An antibody Fv against a Streptomycetaceae CATRA-Associated Small Protein domain-containing protein

The starting design was an Fv seated on a largely helical surface of its target, a CATRA-Associated Small Protein domain-containing protein. All structures and outcomes here reflect computed predictions, not experiments.

Target: MRRRAVNRLRALDDWLLSAEGWARVEEVLGELNEAVAAGSNDAIDKSLAGLQAMESANRARTLPGARKTPIPADRREQRNVLVGRLTLDLNGPDGPRDQRGTHPATD

Starting design: VH: QITLKESGPTLVKPTQTLTLTCSFSGFSLSTKGARVGWIRQPPGKALEWLALILYNGLKSHTTSLKTRLTISKDTSKNQVVLTMTNMDPVDTATYYCARLSPPLALPSRADDIWGQGTTVTVSS VL: ELVLTQPPSVSAAPGQKVTISCSGSSSILGYLSVSWYQQLPGTAPKLLIYDNNKRPSGIPDRFSGSKSGTSATLGITGLQTGDEADYYCGTWDPADFAYVFGGGTELTVL

A model of the two together, with the target as the first chain:
């Protein structure tokens, strides 16, 4: 689900990684962007599982002396573009069923 | 057609540094998603992945050998170079370079292609 | 760290079927693309199966792949003596940003 993808991407704000770690995230975000452009739900799911695995591994592994930072500005922009594309798809012309009402009879 | 070929010394002495070159054709390492890795196989034993370099310069090394391995590329020459320091007789193996498929975000491609390998003996 | 475990050897007669298992130490394998490689004696490994169950051009359909949970399986039907080789499973581990191979399985055709 694209909403789950948006939530996973926003969780990057809570990550602390080395410069190499953020470069690895850049690669996965690029792959996710291509999966979204292609409309491949399988490729999207694989990319999101990859992000989750990277998050879990980084929490389990703390290397002494490794300098870690919050998400760099250029990676945050990359993430935000992707969130925007996913959010636009969710709010398209035929978006989720209206919680309040019935469809107009004018079709 | 994609091809890869390993080159370098076939005999090194213990403590010496091994430098292996992977020369390839039929693809460019500047192409998005492209990646080249090194794998070794001691005689009669299993494959062991060593290191990888991606089109964008991102690198990865097997954890057990990380301090001994260096990988680099020269995109203009279609070459990838592996350097391994402090060689020991247990490092005697056939060393392969290979183009490896990306596993995430896109379906894997059927483009895993291996070189023929080069056998390196580490002996006094 | 993800570990892929294969039986050390399997055997069967010509014309029969054999399966080779590849068990992952972590449930993440269920989300990963598994490849299989054939290594004939004295040669480099060759891609046999990719993305769990897909065959490259030139690989006959008597080679098949599947994956369920933490285990992947290579199936070979109509065994031929030319199938005598070592078979490896492999996958990219995103947690360690590293490639992982199984220990290999020696197939003997009796």
């Amino acid at each position: 689900m694209r909403r789950r993808a948006v939530n996973r991407l926003r969780a990057l704000d809570d990550w602390l990684l080395s410069a190499e770690g953020w470069a690895r995230v850049e690669e996965v975000l690029g792959e996710l962007n291509e999966a979204v452009a292609a409309g491949s739900n399988d490729a999207i799911d694989k990319s999101l599982a990859g992000l989750q695995a990277m998050e879990s591994a980084n929490r389990a592994r703390t290397l002494p002396g490794a300098r870690k930072t919050p998400i760099p500005a250029d990676r945050r922009e990359q993430r935000n573009v992707l969130v925007g594309r996913l959010t636009l798809d969710l709010n398209g012309p035929d978006g989720p069923r209206d919680q309040r009402g019935t469809h107009p009879a004018t079709d | 057609q994609i091809t890869l070929k390993e080159s370098g010394p076939t005999l090194v002495k213990p403590t010496q540094t091994l430098t292996l070159t992977c020369s390839f054709s039929g693809f460019s390492l500047s192409t998005k998603g492209a990646r080249v890795g090194w794998i070794r196989q001691p005689p009669g034993k299993a494959l062991e992945w060593l290191a990888l370099i991606l089109y964008n310069g991102l690198k990865s090394h097997t954890t057990s050998l990380k301090t001994r391995l260096t990988i680099s590329k020269d995109t203009s020459k279609n070459q990838v170079v592996l350097t391994m320091t402090n060689m020991d007789p247990v490092d005697t193996a056939t060393y392969y370079c290979a183009r490896l498929s990306p596993p995430l975000a896109l379906p894997s491609r059927a483009d895993d292609i291996w070189g023929q390998g080069t056998t390196v003996t580490v002996s006094s | 760290e993800l570990v892929l475990t294969q039986p050390p050897s399997v055997s069967a007669a010509p014309g029969q079927k054999v399966t080779i298992s590849c068990s992952g130490s972590s449930s993440i394998l269920g989300y990963l693309s598994v490849s299989w490689y054939q290594q004939l004696p004295g040669t480099a490994p060759k891609l046999l199966i990719y993305d769990n169950n897909k065959r490259p051009s030139g690989i006959p359909d008597r080679f098949s792949g599947s994956k369920s949970g933490t285990s992947a399986t290579l199936g070979i039907t109509g065994l031929q003596t030319g199938d005598e080789a070592d078979y490896y499973c492999g996958t990219w581990d995103p947690a360690d940003f590293a490639y992982v191979f199984g220990g290999g399985t020696e197939l003997t055709v009796l």

Numbering is sequential along each chain; binder residues are marked heavy or light, and all others are the target's. The heavy chain faced an acidic stretch, with heavy Arg35 bridging Glu27 and Glu31, and heavy Lys32 pairing with Glu34. The light chain covered Ala49, Gly50 and Ala53 and formed salt bridges to Lys46 and Arg61. This was the first template, the running best on which mutants were built.

The mutant with asparagine in place of heavy Leu58 and glutamate in place of light Ser33 was predicted to lose much of its affinity. The leucine had rested on Ala23, and the serine had hydrogen-bonded to Lys46. No reliable pose emerged, so lost packing and crowding near Lys46 remained guesses.

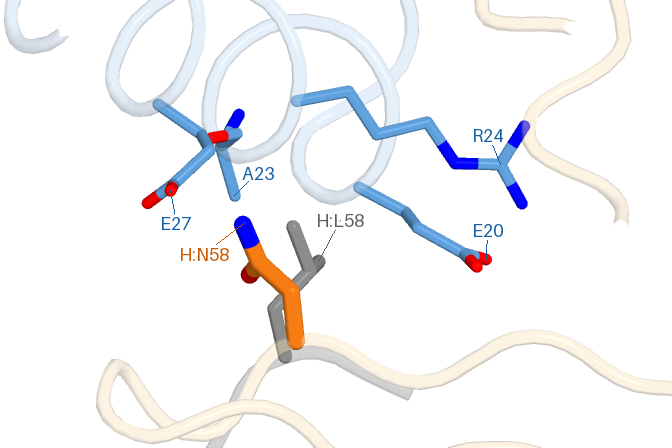
Asparagine (orange) in place of heavy Leu58 (gray), overlaid on the template's pose, with target Ala23, Arg24 and Glu27 (blue). Each close-up shows one of several predicted models, with close polar atoms joined by dashes; the description keeps to bonds found in a majority of the models.

With isoleucine in place of heavy Pro103 and glutamine in place of heavy Arg109, the Fv was predicted to bind much like the template. Neither original residue had held a steady contact, and the isoleucine only grazed Glu31. The pair was set aside.

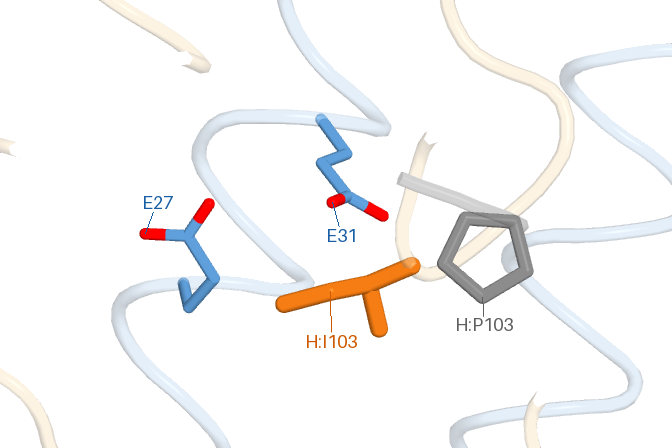
Isoleucine in place of heavy Pro103, with target Glu27 and Glu31.

For aspartate in place of heavy Asn56 and glutamate in place of light Asp51, the prediction was a large loss of affinity. The asparagine had hydrogen-bonded to Glu27, and light Asp51 had paired with Lys46. An acid facing Glu27 was plausibly repelled, but the mutant could not be placed with confidence.

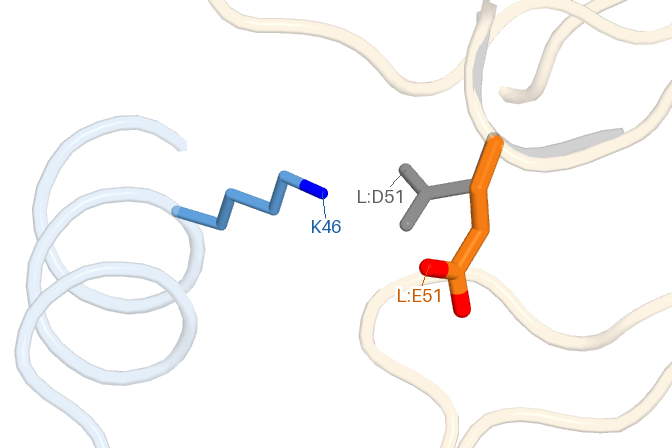
Glutamate in place of light Asp51, overlaid on the template's pose, with target Lys46.

Putting prolines in place of heavy Leu104 and heavy Ala105 greatly weakened predicted binding. These CDR-H3 residues had lain against Lys46 and Glu31, respectively. Consecutive prolines may have distorted the loop, though there was no dependable pose to inspect.

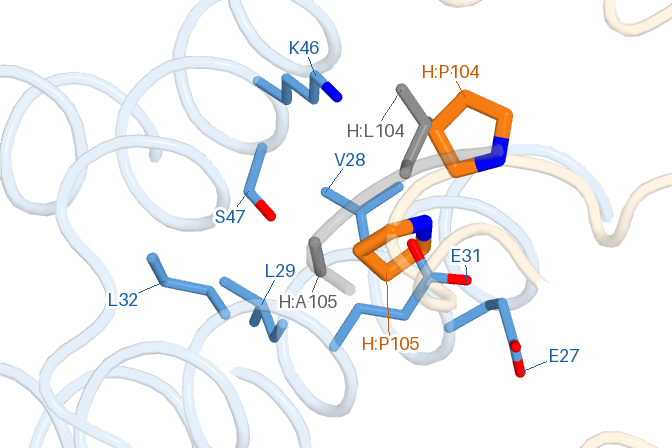
Prolines in place of heavy Leu104 and heavy Ala105, overlaid on the template's pose, with target Glu31 and Lys46.

The mutant with isoleucines in place of heavy Pro103 and heavy Asp111 gained greatly in predicted affinity and became the template. The pose shifted: unlike the proline, heavy Ile103 nestled against Glu31, Ala43 and Lys46, while heavy Leu104 reached Glu34 and Ala38, and heavy Arg109 paired with Glu31. Heavy position 111 made no steady contact before or after. Since heavy Ile103 had brought no gain in its earlier pairing, removing the aspartate may have helped reseat the loop.

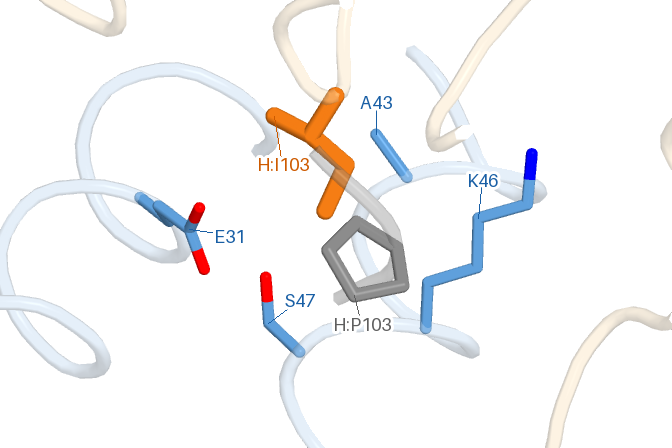
Isoleucine in place of heavy Pro103, the old binder overlaid on the new pose, with target Glu31, Ala43 and Lys46.

With proline back in place of heavy Ile103 and arginine in place of light Phe97, the Fv was expected to bind far more loosely. This removed both the isoleucine's packing and a ring lying against Arg24 and Glu27. Arg24 may also have repelled the new arginine, but no trustworthy pose was obtained.

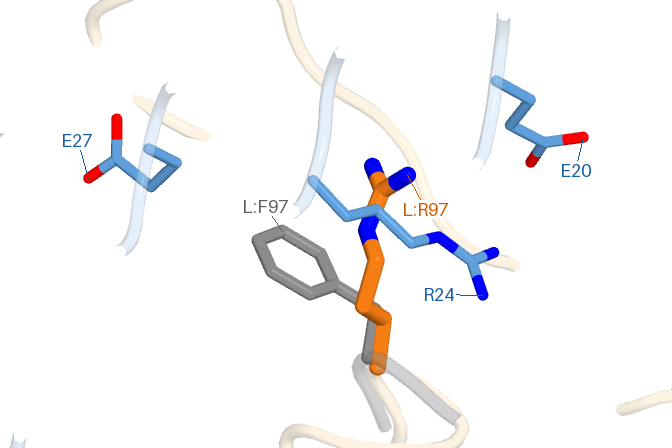
Arginine in place of light Phe97, overlaid on the template's pose, with target Arg24 and Glu27.

For asparagine in place of heavy Tyr55 and tryptophan in place of light Asp96, the prediction was essentially unchanged affinity, and the template stayed. The tyrosine's hydrogen bond to Glu27 disappeared, while the tryptophan settled on Thr62 and Leu63; the aspartate had merely brushed Arg24. Loss and gain may have cancelled.

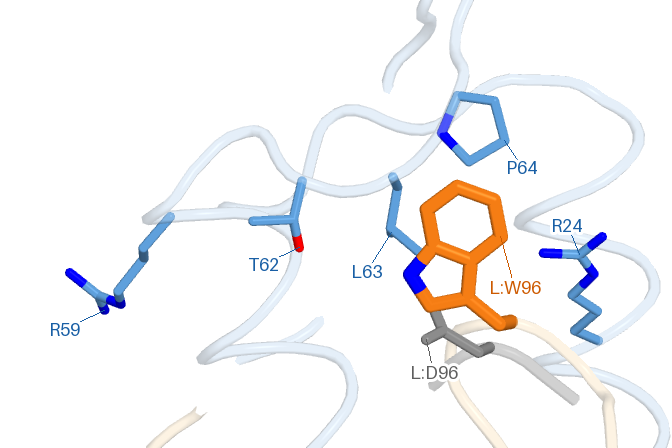
Tryptophan in place of light Asp96, with target Arg24, Thr62 and Leu63.

Tryptophan in place of heavy Tyr55, with serine in place of light Asp51, weakened computed binding. The hydrogen bond to Glu27 faded to a glancing contact, and the salt bridge to Lys46 became a hydrogen bond. Relieving the aspartate's like-charge approach to Asp42 apparently did not compensate.

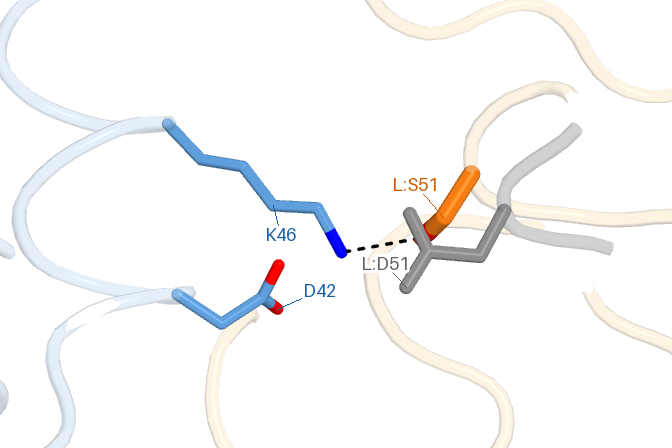
Serine in place of light Asp51, with target Asp42 and Lys46.

The mutant with tyrosine in place of heavy Arg109 and glycine in place of light Ser33 roughly kept its predicted affinity and was not retained. Packing and a hydrogen bond to Glu31 seemingly made up for the arginine's salt bridge, and the serine had only skimmed Lys46.

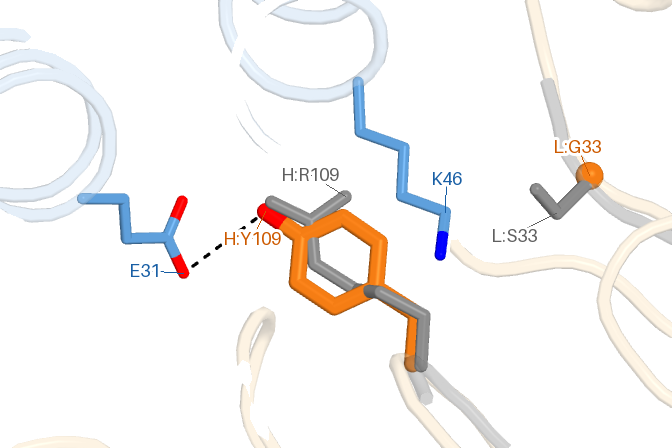
Tyrosine in place of heavy Arg109 and glycine in place of light Ser33, with target Glu31 and Lys46.

With phenylalanine in place of heavy Tyr55 and leucine in place of light Ile28, the Fv was predicted to bind more loosely. Leucine extended the contact with Ala53 to Ser56 and Ala57, but Glu27 lost its hydrogen bonds from heavy Tyr55 and heavy Asn56. That suggested a role for the tyrosine hydroxyl without isolating it.

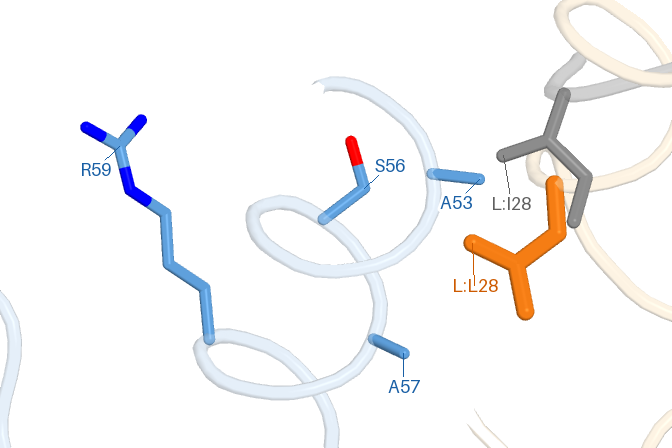
Leucine in place of light Ile28, with target Ala53, Ser56 and Ala57.

For tyrosine in place of heavy Lys32 and arginine in place of heavy Tyr55, the computed outcome was a loss of affinity. Where the lysine had leaned on Glu34, tyrosine spread along the helix to Glu26, and the arginine replaced a hydrogen bond with salt bridges to Glu26 and Glu27. Despite further gains elsewhere, heavy Arg35 lost its bridge to Glu27, heavy Ile103 its packing against Lys46, and light Tyr31 its hold on Ala49. New contacts perhaps displaced better ones.

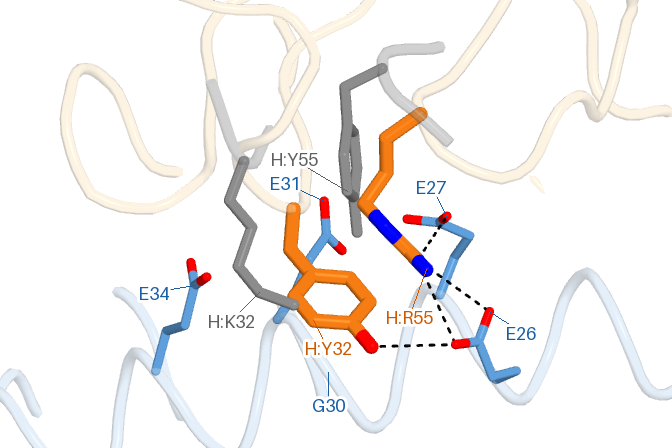
Tyrosine in place of heavy Lys32 and arginine in place of heavy Tyr55, with target Glu26, Glu27 and Glu34.

Valine in place of heavy Tyr55, with aspartate in place of heavy Ile103, sharply weakened predicted binding. No convincing pose remained. Valine lacked a hydroxyl for Glu27, and aspartate presumably brought negative charge beside Glu31, where isoleucine had packed.

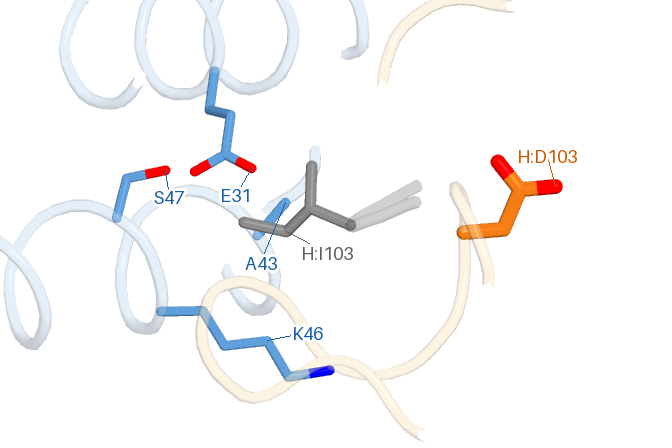
Aspartate in place of heavy Ile103, overlaid on the template's pose, with target Glu31, Ala43 and Lys46.

The mutant with glutamine in place of heavy Arg109 and valine in place of light Pro94 gained predicted affinity and became the template. Valine kept the proline's contact with Gly50 and added Met54, while heavy Leu104 picked up Ala43. Glutamine surrendered the Glu31 salt bridge and scarcely reached Lys46, so the added nonpolar packing may have outweighed that loss.

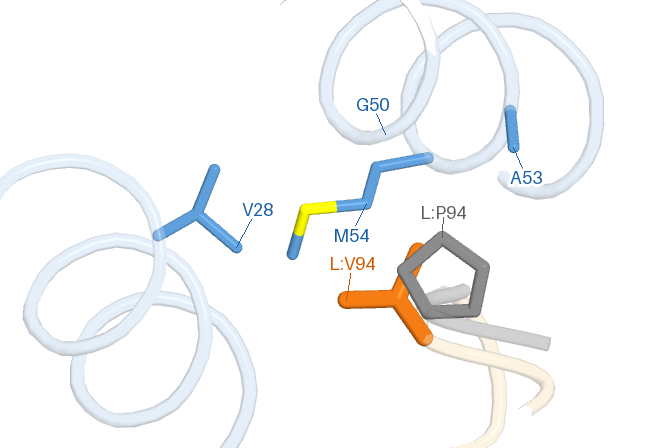
Valine in place of light Pro94, with target Gly50 and Met54.

With glycine in place of heavy Ile103 and proline in place of heavy Leu106, the Fv was expected to bind more loosely. Glycine gave up the packing against Glu31, Ala43 and Lys46, and proline, replacing an unengaged leucine, only brushed Asp42 and Lys46. Heavy Leu104 left Ala38 and Ala43, and heavy Ser108 lost its hydrogen bond to Lys46, suggesting a wider loosening of the loop.

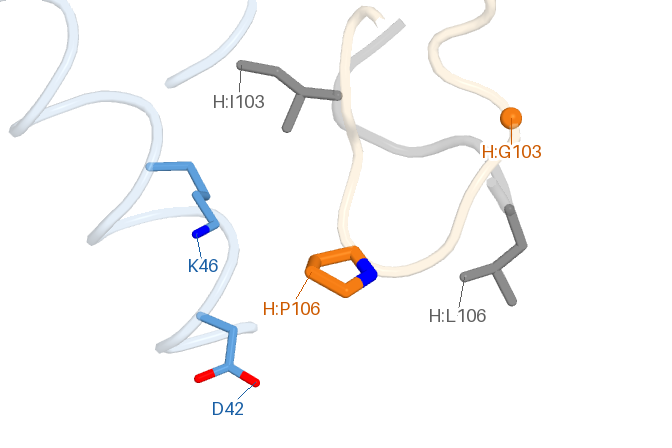
Glycine in place of heavy Ile103 and proline in place of heavy Leu106, the old binder overlaid on the new pose, with target Asp42 and Lys46.

For phenylalanine in place of light Ile28 and glycine in place of light Ser33, the prediction was a loss of affinity. The ring kept the contact with Ala53 and added Ser56, heavy Leu58 gained Arg24, and only a marginal touch on Lys46 vanished. The contacts did not explain this result.

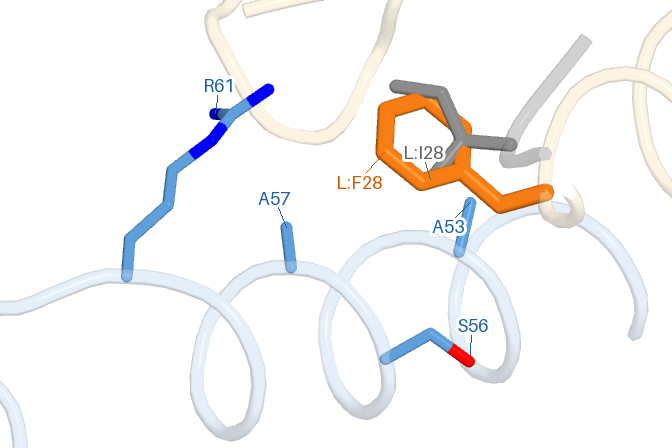
Phenylalanine in place of light Ile28, with target Ala53 and Ser56.

Phenylalanines in place of light Tyr31 and light Ala95 left predicted binding about as it was, and were not kept. Light Phe31 covered Ala49, Gln52 and Ala53 as the tyrosine had. Light Phe95 reached beyond Met54 to Ala57, Asn58 and Arg61 and made a backbone hydrogen bond to Arg24, yet the broader footprint brought no evident benefit.

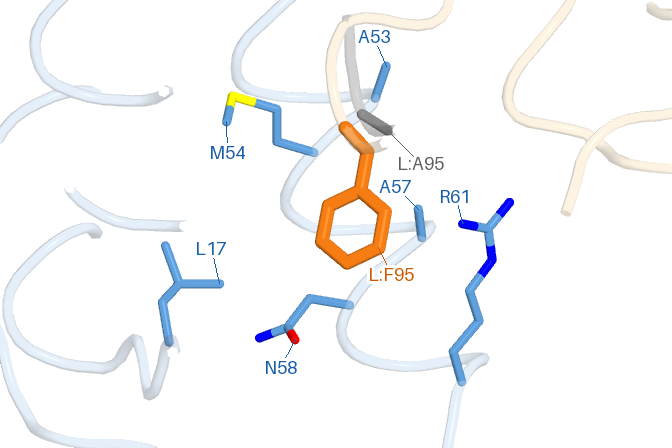
Phenylalanine in place of light Ala95, with target Met54, Ala57, Asn58 and Arg61.

The best design thus carried the substitutions to heavy Ile103, heavy Gln109, heavy Ile111 and light Val94. It was predicted to bind far better than the start, with moderate confidence in its interface.

Final design: VH: QITLKESGPTLVKPTQTLTLTCSFSGFSLSTKGARVGWIRQPPGKALEWLALILYNGLKSHTTSLKTRLTISKDTSKNQVVLTMTNMDPVDTATYYCARLSPILALPSQAIDIWGQGTTVTVSS VL: ELVLTQPPSVSAAPGQKVTISCSGSSSILGYLSVSWYQQLPGTAPKLLIYDNNKRPSGIPDRFSGSKSGTSATLGITGLQTGDEADYYCGTWDVADFAYVFGGGTELTVL

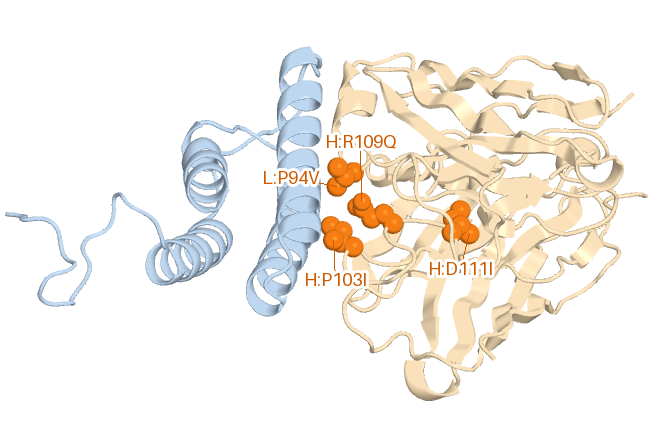
The final complex, target pale blue and binder pale orange, with side chains that differ from the start as orange spheres.

Overall, the predictions favored hydrophobic side chains at heavy 103 and 104, lying between Glu31 and Lys46, with isoleucine accompanying them at heavy 111. The acidic stretch suited a positive charge at heavy 35 and hydrogen bonds to Glu27 from heavy Tyr55 and heavy Asn56, while Lys46 suited light Asp51. Nonpolar surfaces from light Ile28, light Val94 and a ring at light 31 covered Ala49 through Met54, with light Phe97 against Arg24 and Glu27. Heavy 109 tolerated several side chains.

Although substitutions always came in pairs, the predictions argued against acids facing Glu27 or Glu31, glycine or proline at heavy 103, consecutive prolines at heavy 104 and 105, and extra contacts bought at the expense of established ones.